The target was the transcription and mRNA export factor SUS1 from Tremellomycetes.

Target sequence: MSQTTTPDEATLNAIRQRLMETGDWERIQKLLRAHLEESGWVDDLKDLAKERARAQEMPNLEALVKEISENAAGMVNESVRRDVTVEIESVLDREVDQA

Starting nanobody (both chains numbered sequentially): QVQLQESGGGLVQAGGSLRLSCAASGSTSSIFYTGWYRQAPGKLRELVAAIFDDGSTKYADSVKGRFTISRDNAKNTVYLQMNSLKAEDTAVYYCNAIQISVGGVFDYWGQGTQVTVSS

Computed backbone of the complex, before any changes:
Amino acid sequence: MSQTTTPDEATLNAIRQRLMETGDWERIQKLLRAHLEESGWVDDLKDLAKERARAQEMPNLEALVKEISENAAGMVNESVRRDVTVEIESVLDREVDQA
Amino acid sequence: QVQLQESGGGLVQAGGSLRLSCAASGSTSSIFYTGWYRQAPGKLRELVAAIFDDGSTKYADSVKGRFTISRDNAKNTVYLQMNSLKAEDTAVYYCNAIQISVGGVFDYWGQGTQVTVSS
Repeated sequence: MSQTTTPDEATLNAIRQRLMETGDWERIQKLLRAHLEESGWVDDLKDLAKERARAQEMPNLEALVKEISENAAGMVNESVRRDVTVEIESVLDREVDQA
Repeated sequence: QVQLQESGGGLVQAGGSLRLSCAASGSTSSIFYTGWYRQAPGKLRELVAAIFDDGSTKYADSVKGRFTISRDNAKNTVYLQMNSLKAEDTAVYYCNAIQISVGGVFDYWGQGTQVTVSS
């Protein structure tokens, strides 16, 4: 998800806490996971990991895990980003405006 | 999470054979890689053999033709069949697994099992 805003930590923590209390946090996470599964994101990560591991004669596993983790966000399909962002914005508008 | 348990190590004479087992338990369906590594005293840990979720394998040059890695998905167990053992194969053998899921990328290690090859 994009982190283009700069709200203070206290505000972010309050929003997170409210979303957890309403169940919206869990619902957003399930939505993201479902979209990632549908897009083939895990399979793309596995393919990257196999490519990197096979290229090394003696794979450095710590570096492999780090590289895959660092690339993971950038491999998210653009339509997944938009769909989940729209849902996040909708939820935040409801929860924040009603506070 | 994933727990790995190695077994099958021991003392064997040169030219003999051993089969190591790495039993995985927990959330094992997202494991894409299982590898056997070994470490002799005073040496760096090195890859021996690995098997990927698609069944493809990788071997160190020093063990090609002598060692075979395989998997039994029903038992969630990866085996290392070690034939024609040499003194140079003496080491602690470690099982490693890498899990890739929507929840993240994690690696796991077993406790190790000693293999000692005597002349």

All structures and effects on binding described here came from computation, and none was measured in an experiment.

## Mutant 1: F32R

The CDR1 replacement F32R was predicted to impair binding. Binder F32 had rested against target K46, A49 and K50, whereas the arginine mutant could not be placed reliably on the target. A positive charge beside these lysines was a plausible cause. The starting design remained the running best.

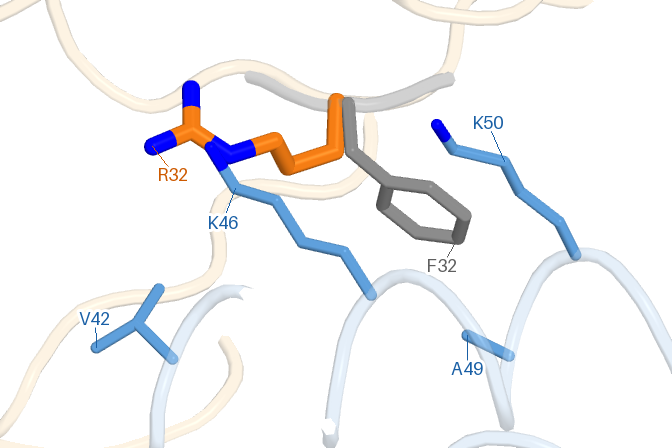
F32R, laid onto the earlier design's pose, is shown near target V42, K46, A49 and K50, with the old side chain gray, the new one orange and target residues blue. Dashes in these pictures mark polar contacts in a single prediction; the text follows the consensus of the predictions, so the two can differ.

## Mutant 2: I98L

I98L, in CDR3, was predicted to improve binding and became the running best. Both isoleucine and leucine made only marginal contact with target L61 and L64, so the contacts did not explain the gain. Moving the side-chain branch away from the backbone may have allowed a better fit to this hydrophobic patch.

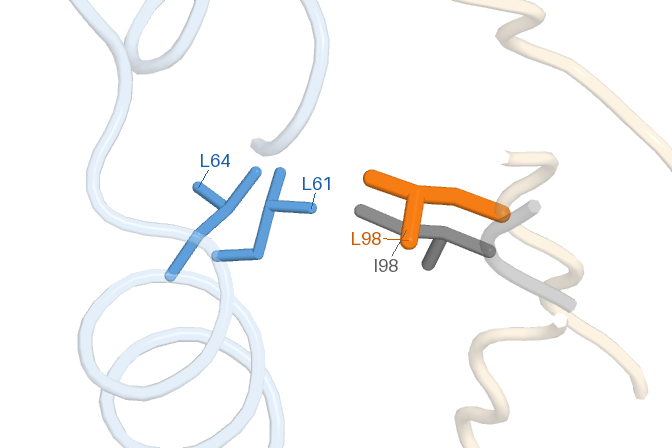
I98L is shown with target L61 and L64.

## Mutant 3: F52S+K58I+V102K

Combining F52S and K58I in CDR2 with V102K in CDR3 was predicted to impair binding severely. In the running best, binder F52 lay against target K50, A53 and R54. Binder K58 hydrogen-bonded to the backbone of target A53, R54 and Q56, and binder V102 contacted target R33, E37 and W41.

The mutant had no dependable binding orientation. Serine offered little nonpolar surface, isoleucine could not donate side-chain hydrogen bonds, and lysine brought a charge to a site that had held valine. Any of these could have contributed, and none was retained.

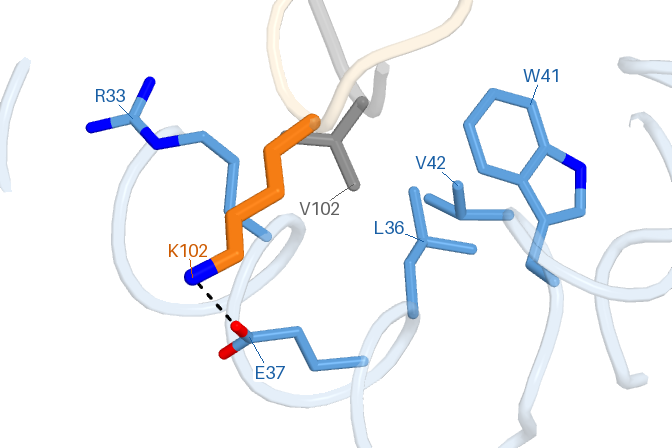
V102K is shown with target R33, L36, E37, W41 and V42.

## Mutant 4: F32P+F52I+D107V

F32P+F52I+D107V, with a replacement in each CDR, was predicted to improve binding, and all three were carried forward. Binder P32 only grazed target A49 and K50, and lacked the phenylalanine's contact with K46. Binder I52 kept the contacts with target K50 and A53, though not R54. Binder D107 had made no stable contact, but V107 met target L61, a suitable partner for a nonpolar side chain.

Elsewhere, binder Y33 gained contact with target P59 and binder L47 with target M58, while binder S56 exchanged its hydrogen bond to target R54 for a packing contact. Binder Y37 lost target L61, and binder E46 lost target M58. The benefit could not be assigned to any single replacement.

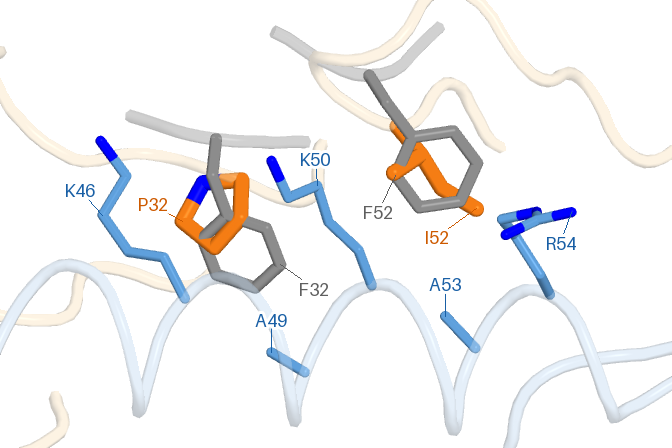
F52I and F32P are shown with target K46, A49, K50, A53 and R54.

## Mutant 5: Y33R+Y59L

A large impairment of binding was predicted for Y33R in CDR1 together with Y59L in CDR2, and the running best stood. Binder Y33 had lain against target P59 and L61, while binder Y59 had only brushed target M58. The mutant's position on the target was uncertain. Arginine seemed poorly matched to these nonpolar partners, although its effect was not separated from that of Y59L.

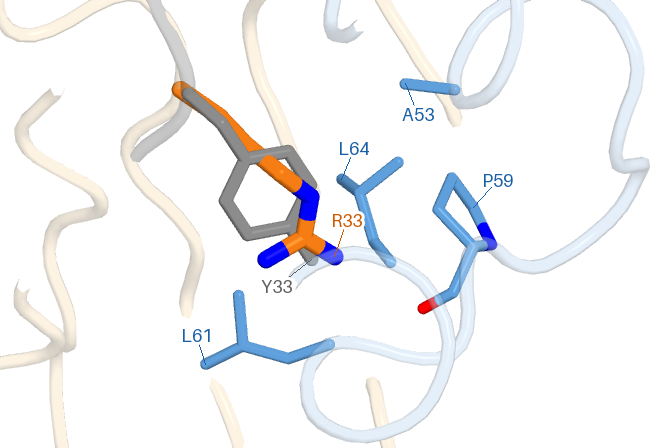
Y33R, laid onto the earlier design's pose, is shown with target A53, P59, L61 and L64.

## Mutant 6: D53Y

D53Y, in CDR2, was predicted to impair binding greatly and was discarded. Binder D53 had formed a salt bridge with target K50, and with tyrosine no reliable complex emerged. Loss of the negative charge, the added bulk, or both probably accounted for this.

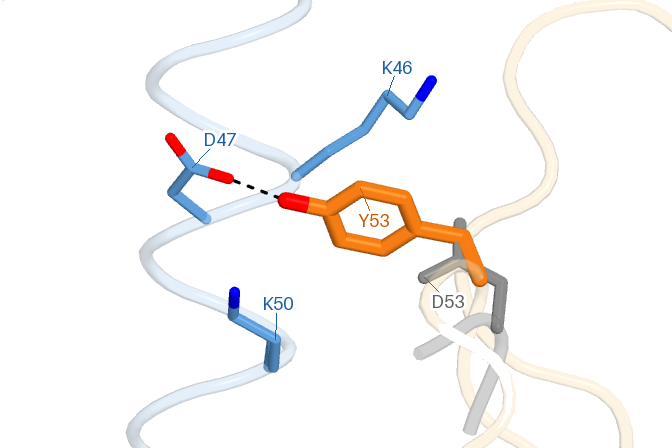
D53Y is shown with target K46, D47 and K50.

## Mutant 7: D54Y

At the neighboring CDR2 position, D54Y was predicted to impair binding severely, leaving the running best unchanged. The replacement removed the carboxylate that paired with target R54, and the mutant could not be positioned with confidence. Together with D53Y, this suggested that the basic face of the target helix favored acidic partners over large neutral rings.

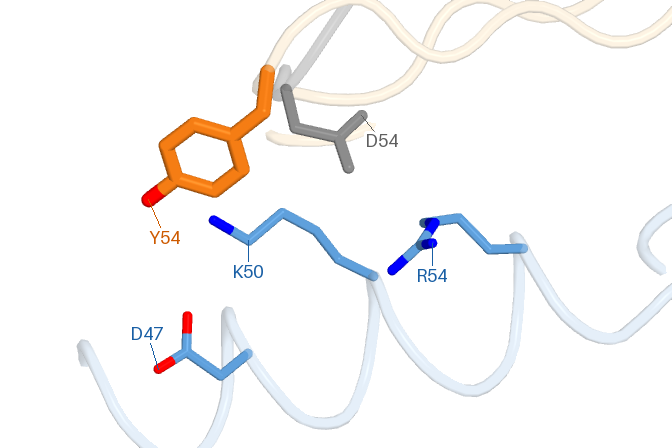
D54Y, laid onto the earlier design's pose, is shown with target D47, K50 and R54.

## Mutant 8: I100Y+S101M+V102W

The consecutive CDR3 replacements I100Y+S101M+V102W were predicted to impair binding greatly and were not kept. Binder I100 had nestled against target L45, K46 and I68, and binder V102 against target R33, E37 and V42. Binder S101 had lightly touched target W41 and V42. No trustworthy arrangement was found for the mutant. Because every side chain grew, crowding against the target helices was a reasonable explanation, but the responsible position was not identified.

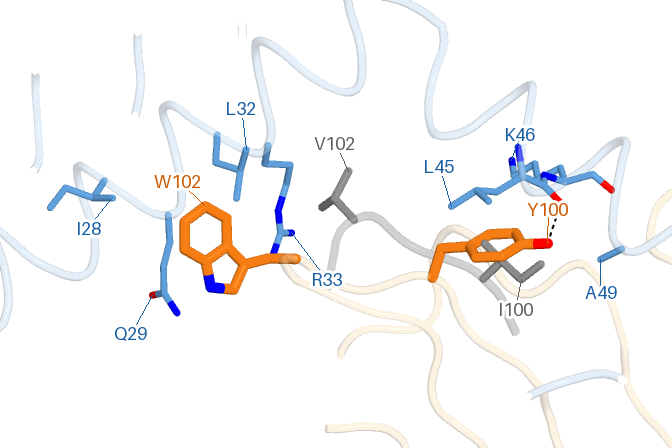
I100Y and V102W are shown with target I28, Q29, L32, R33, L45, K46 and A49.

## Mutant 9: G103R

G103R, in CDR3, was predicted to improve binding and joined the running best. Glycine had made no persistent contact, whereas binder R103 lay against target R33, and binder V102 gained contact with target L36. The pairing brought positive charges close together. Arginines can nevertheless stack through their flat guanidinium groups, and the added packing may have outweighed the repulsion.

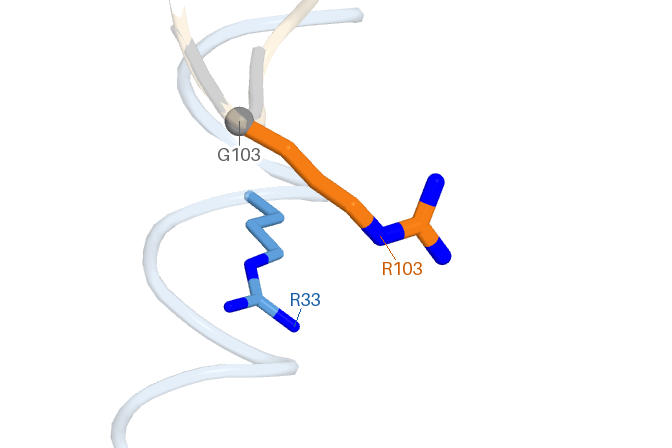
G103R is shown with target R33.

## Mutant 10: S30W+V105L

For S30W in CDR1 plus V105L in CDR3, binding was predicted to be greatly impaired, and neither was adopted. Binder S30 had skimmed target V42 and K46, and binder V105 had contacted target V65. The mutant lacked a well-defined placement. Both replacements added bulk, so either could have exceeded the available space.

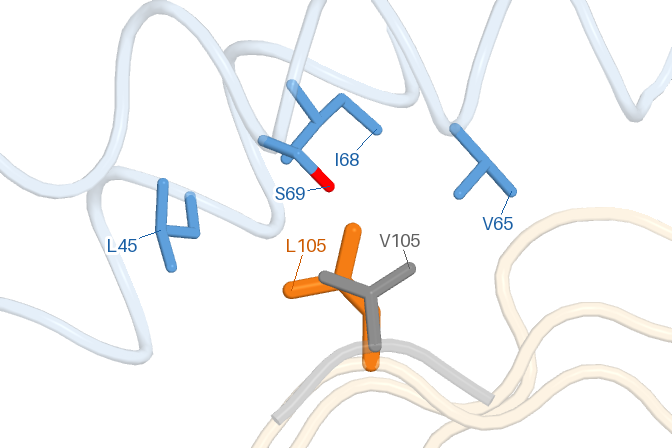
V105L is shown with target L45, V65, I68 and S69.

## Mutant 11: Y59F

The CDR2 replacement Y59F was predicted to leave binding essentially unchanged, and the running best kept tyrosine. Either ring made only a glancing contact with target M58, suggesting that the hydroxyl mattered little. Binder Y33 gained contact with target L64, and binder Y37 formed a hydrogen bond to the backbone of target L61, without a net benefit.

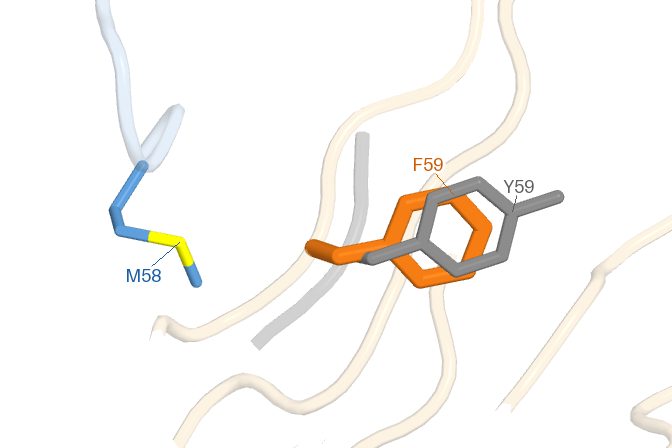
Y59F is shown with target M58.

## Mutant 12: N96S

Little change in binding was predicted for N96S, at the base of CDR3, and it was not carried forward. Binder N96 had rested on target L61, which the shorter serine scarcely reached. Binder framework residue W109 gained contact with the same leucine and may have compensated.

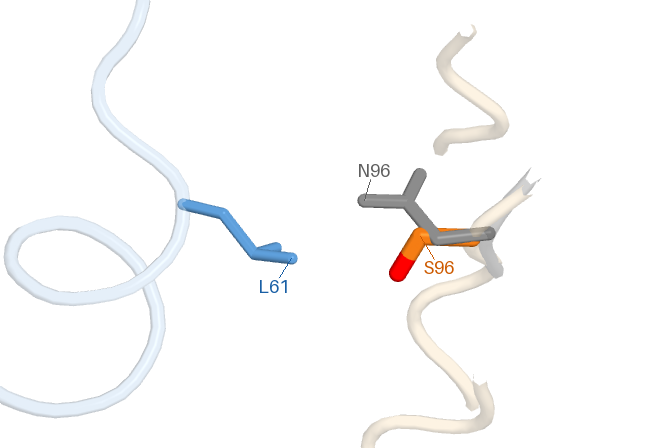
N96S is shown with target L61.

## Mutant 13: Y33R+S56N

Y33R, this time paired with S56N in CDR2, was predicted to impair binding and was set aside. Binder R33 lost the tyrosine's packing against target P59 and L61, making only faint contact with L61 and L64. Binder N56 engaged target R54 more closely than serine had. Both mutants containing Y33R thus fared poorly, consistent with a nonpolar site that disfavored charge, although Y33R was never tested alone.

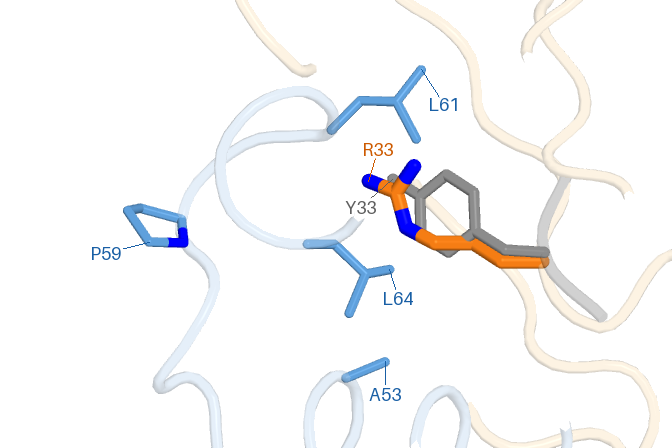
Y33R is shown with target A53, P59, L61 and L64.

## Mutant 14: Y33F

Y33F was predicted to have no appreciable effect on binding, so tyrosine stayed. Binder F33 kept the contact with target P59 and exchanged L61 for A53, while binder W109 picked up target L61. The aromatic ring therefore appeared sufficient at this position without its hydroxyl.

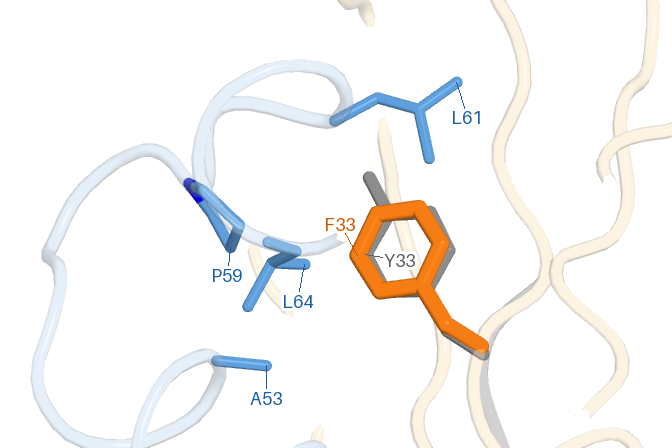
Y33F is shown with target A53, P59, L61 and L64.

## Mutant 15: T34N+D53E

Binding was predicted to improve with T34N in CDR1 and D53E in CDR2, and this mutant became the running best. Binder D53 had paired with target K50 alone in the previous running best, whereas E53 formed salt bridges with both K46 and K50. Binder P32 also settled against target K50. Unlike tyrosine, glutamate preserved the charge, and its longer reach offered a plausible explanation. Binder position 34 made no stable contact before or after, but an indirect contribution from T34N could not be excluded.

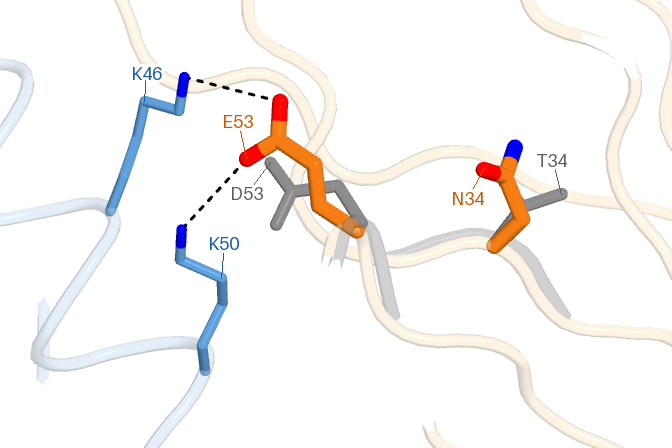
D53E and T34N are shown with target K46 and K50.

## Mutant 16: K58V

K58V, in CDR2, was predicted to impair binding and was not retained. Binder K58 had hydrogen-bonded to the backbone of target R54 and Q56 and lain against R54 and P59. Valine contacted only Q56. Binder Y33 also lost target P59, and binder L47 lost target M58.

New contacts of binder Y33 with target A53, E53 with target K50 and N96 with target L61 evidently did not compensate. Nor did relief of the like-charge approach between binder D61 and target E57. Lysine's length and amino group probably suited the exposed backbone carbonyls where the target helix ended.

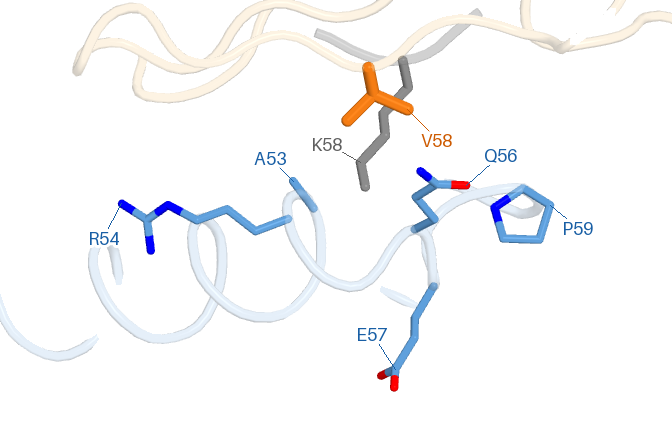
K58V is shown with target A53, R54, Q56, E57 and P59.

## Final design and target preferences

The best design overall was mutant 15, which carried F32P+T34N+F52I+D53E+I98L+G103R+D107V. It was predicted to bind far better than the starting nanobody, although its modelled interface was only moderately confident.

Final sequence: QVQLQESGGGLVQAGGSLRLSCAASGSTSSIPYNGWYRQAPGKLRELVAAIIEDGSTKYADSVKGRFTISRDNAKNTVYLQMNSLKAEDTAVYYCNALQISVRGVFVYWGQGTQVTVSS

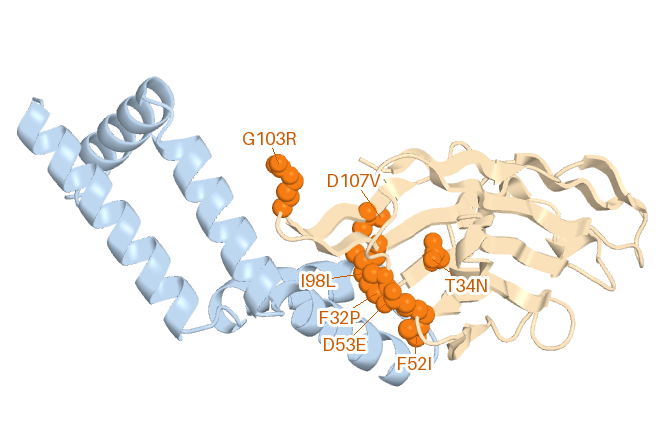
The whole final complex is shown with the target pale blue, the binder pale orange and the side chains that differ from the start as orange spheres.

Along the target's basic helix, the predictions favored acidic CDR2 residues, with binder E53 facing target K46 and K50, and binder D54 facing target R54. Nonpolar binder P32 and I52 packed alongside them. Near the adjoining target loop, the predictions favored lysine at binder position 58 for backbone hydrogen bonds and an aromatic ring at binder position 33 against target P59.

In CDR3, the favored design used aliphatic side chains of moderate size. Binder L98 and V107 covered target L61, binder I100 met target L45 and I68, and binder V102 reached target L36 and V42. Arginine was preferred to glycine at binder position 103, despite the charge of target R33.

The predictions argued against arginine at binder position 32, tyrosine at 53 or 54, and valine at 58. Less certainly, because the replacements came in combinations, they also disfavored serine at binder position 52, positive charge at 33 or 102, and added bulk at 30, 100–102 or 105.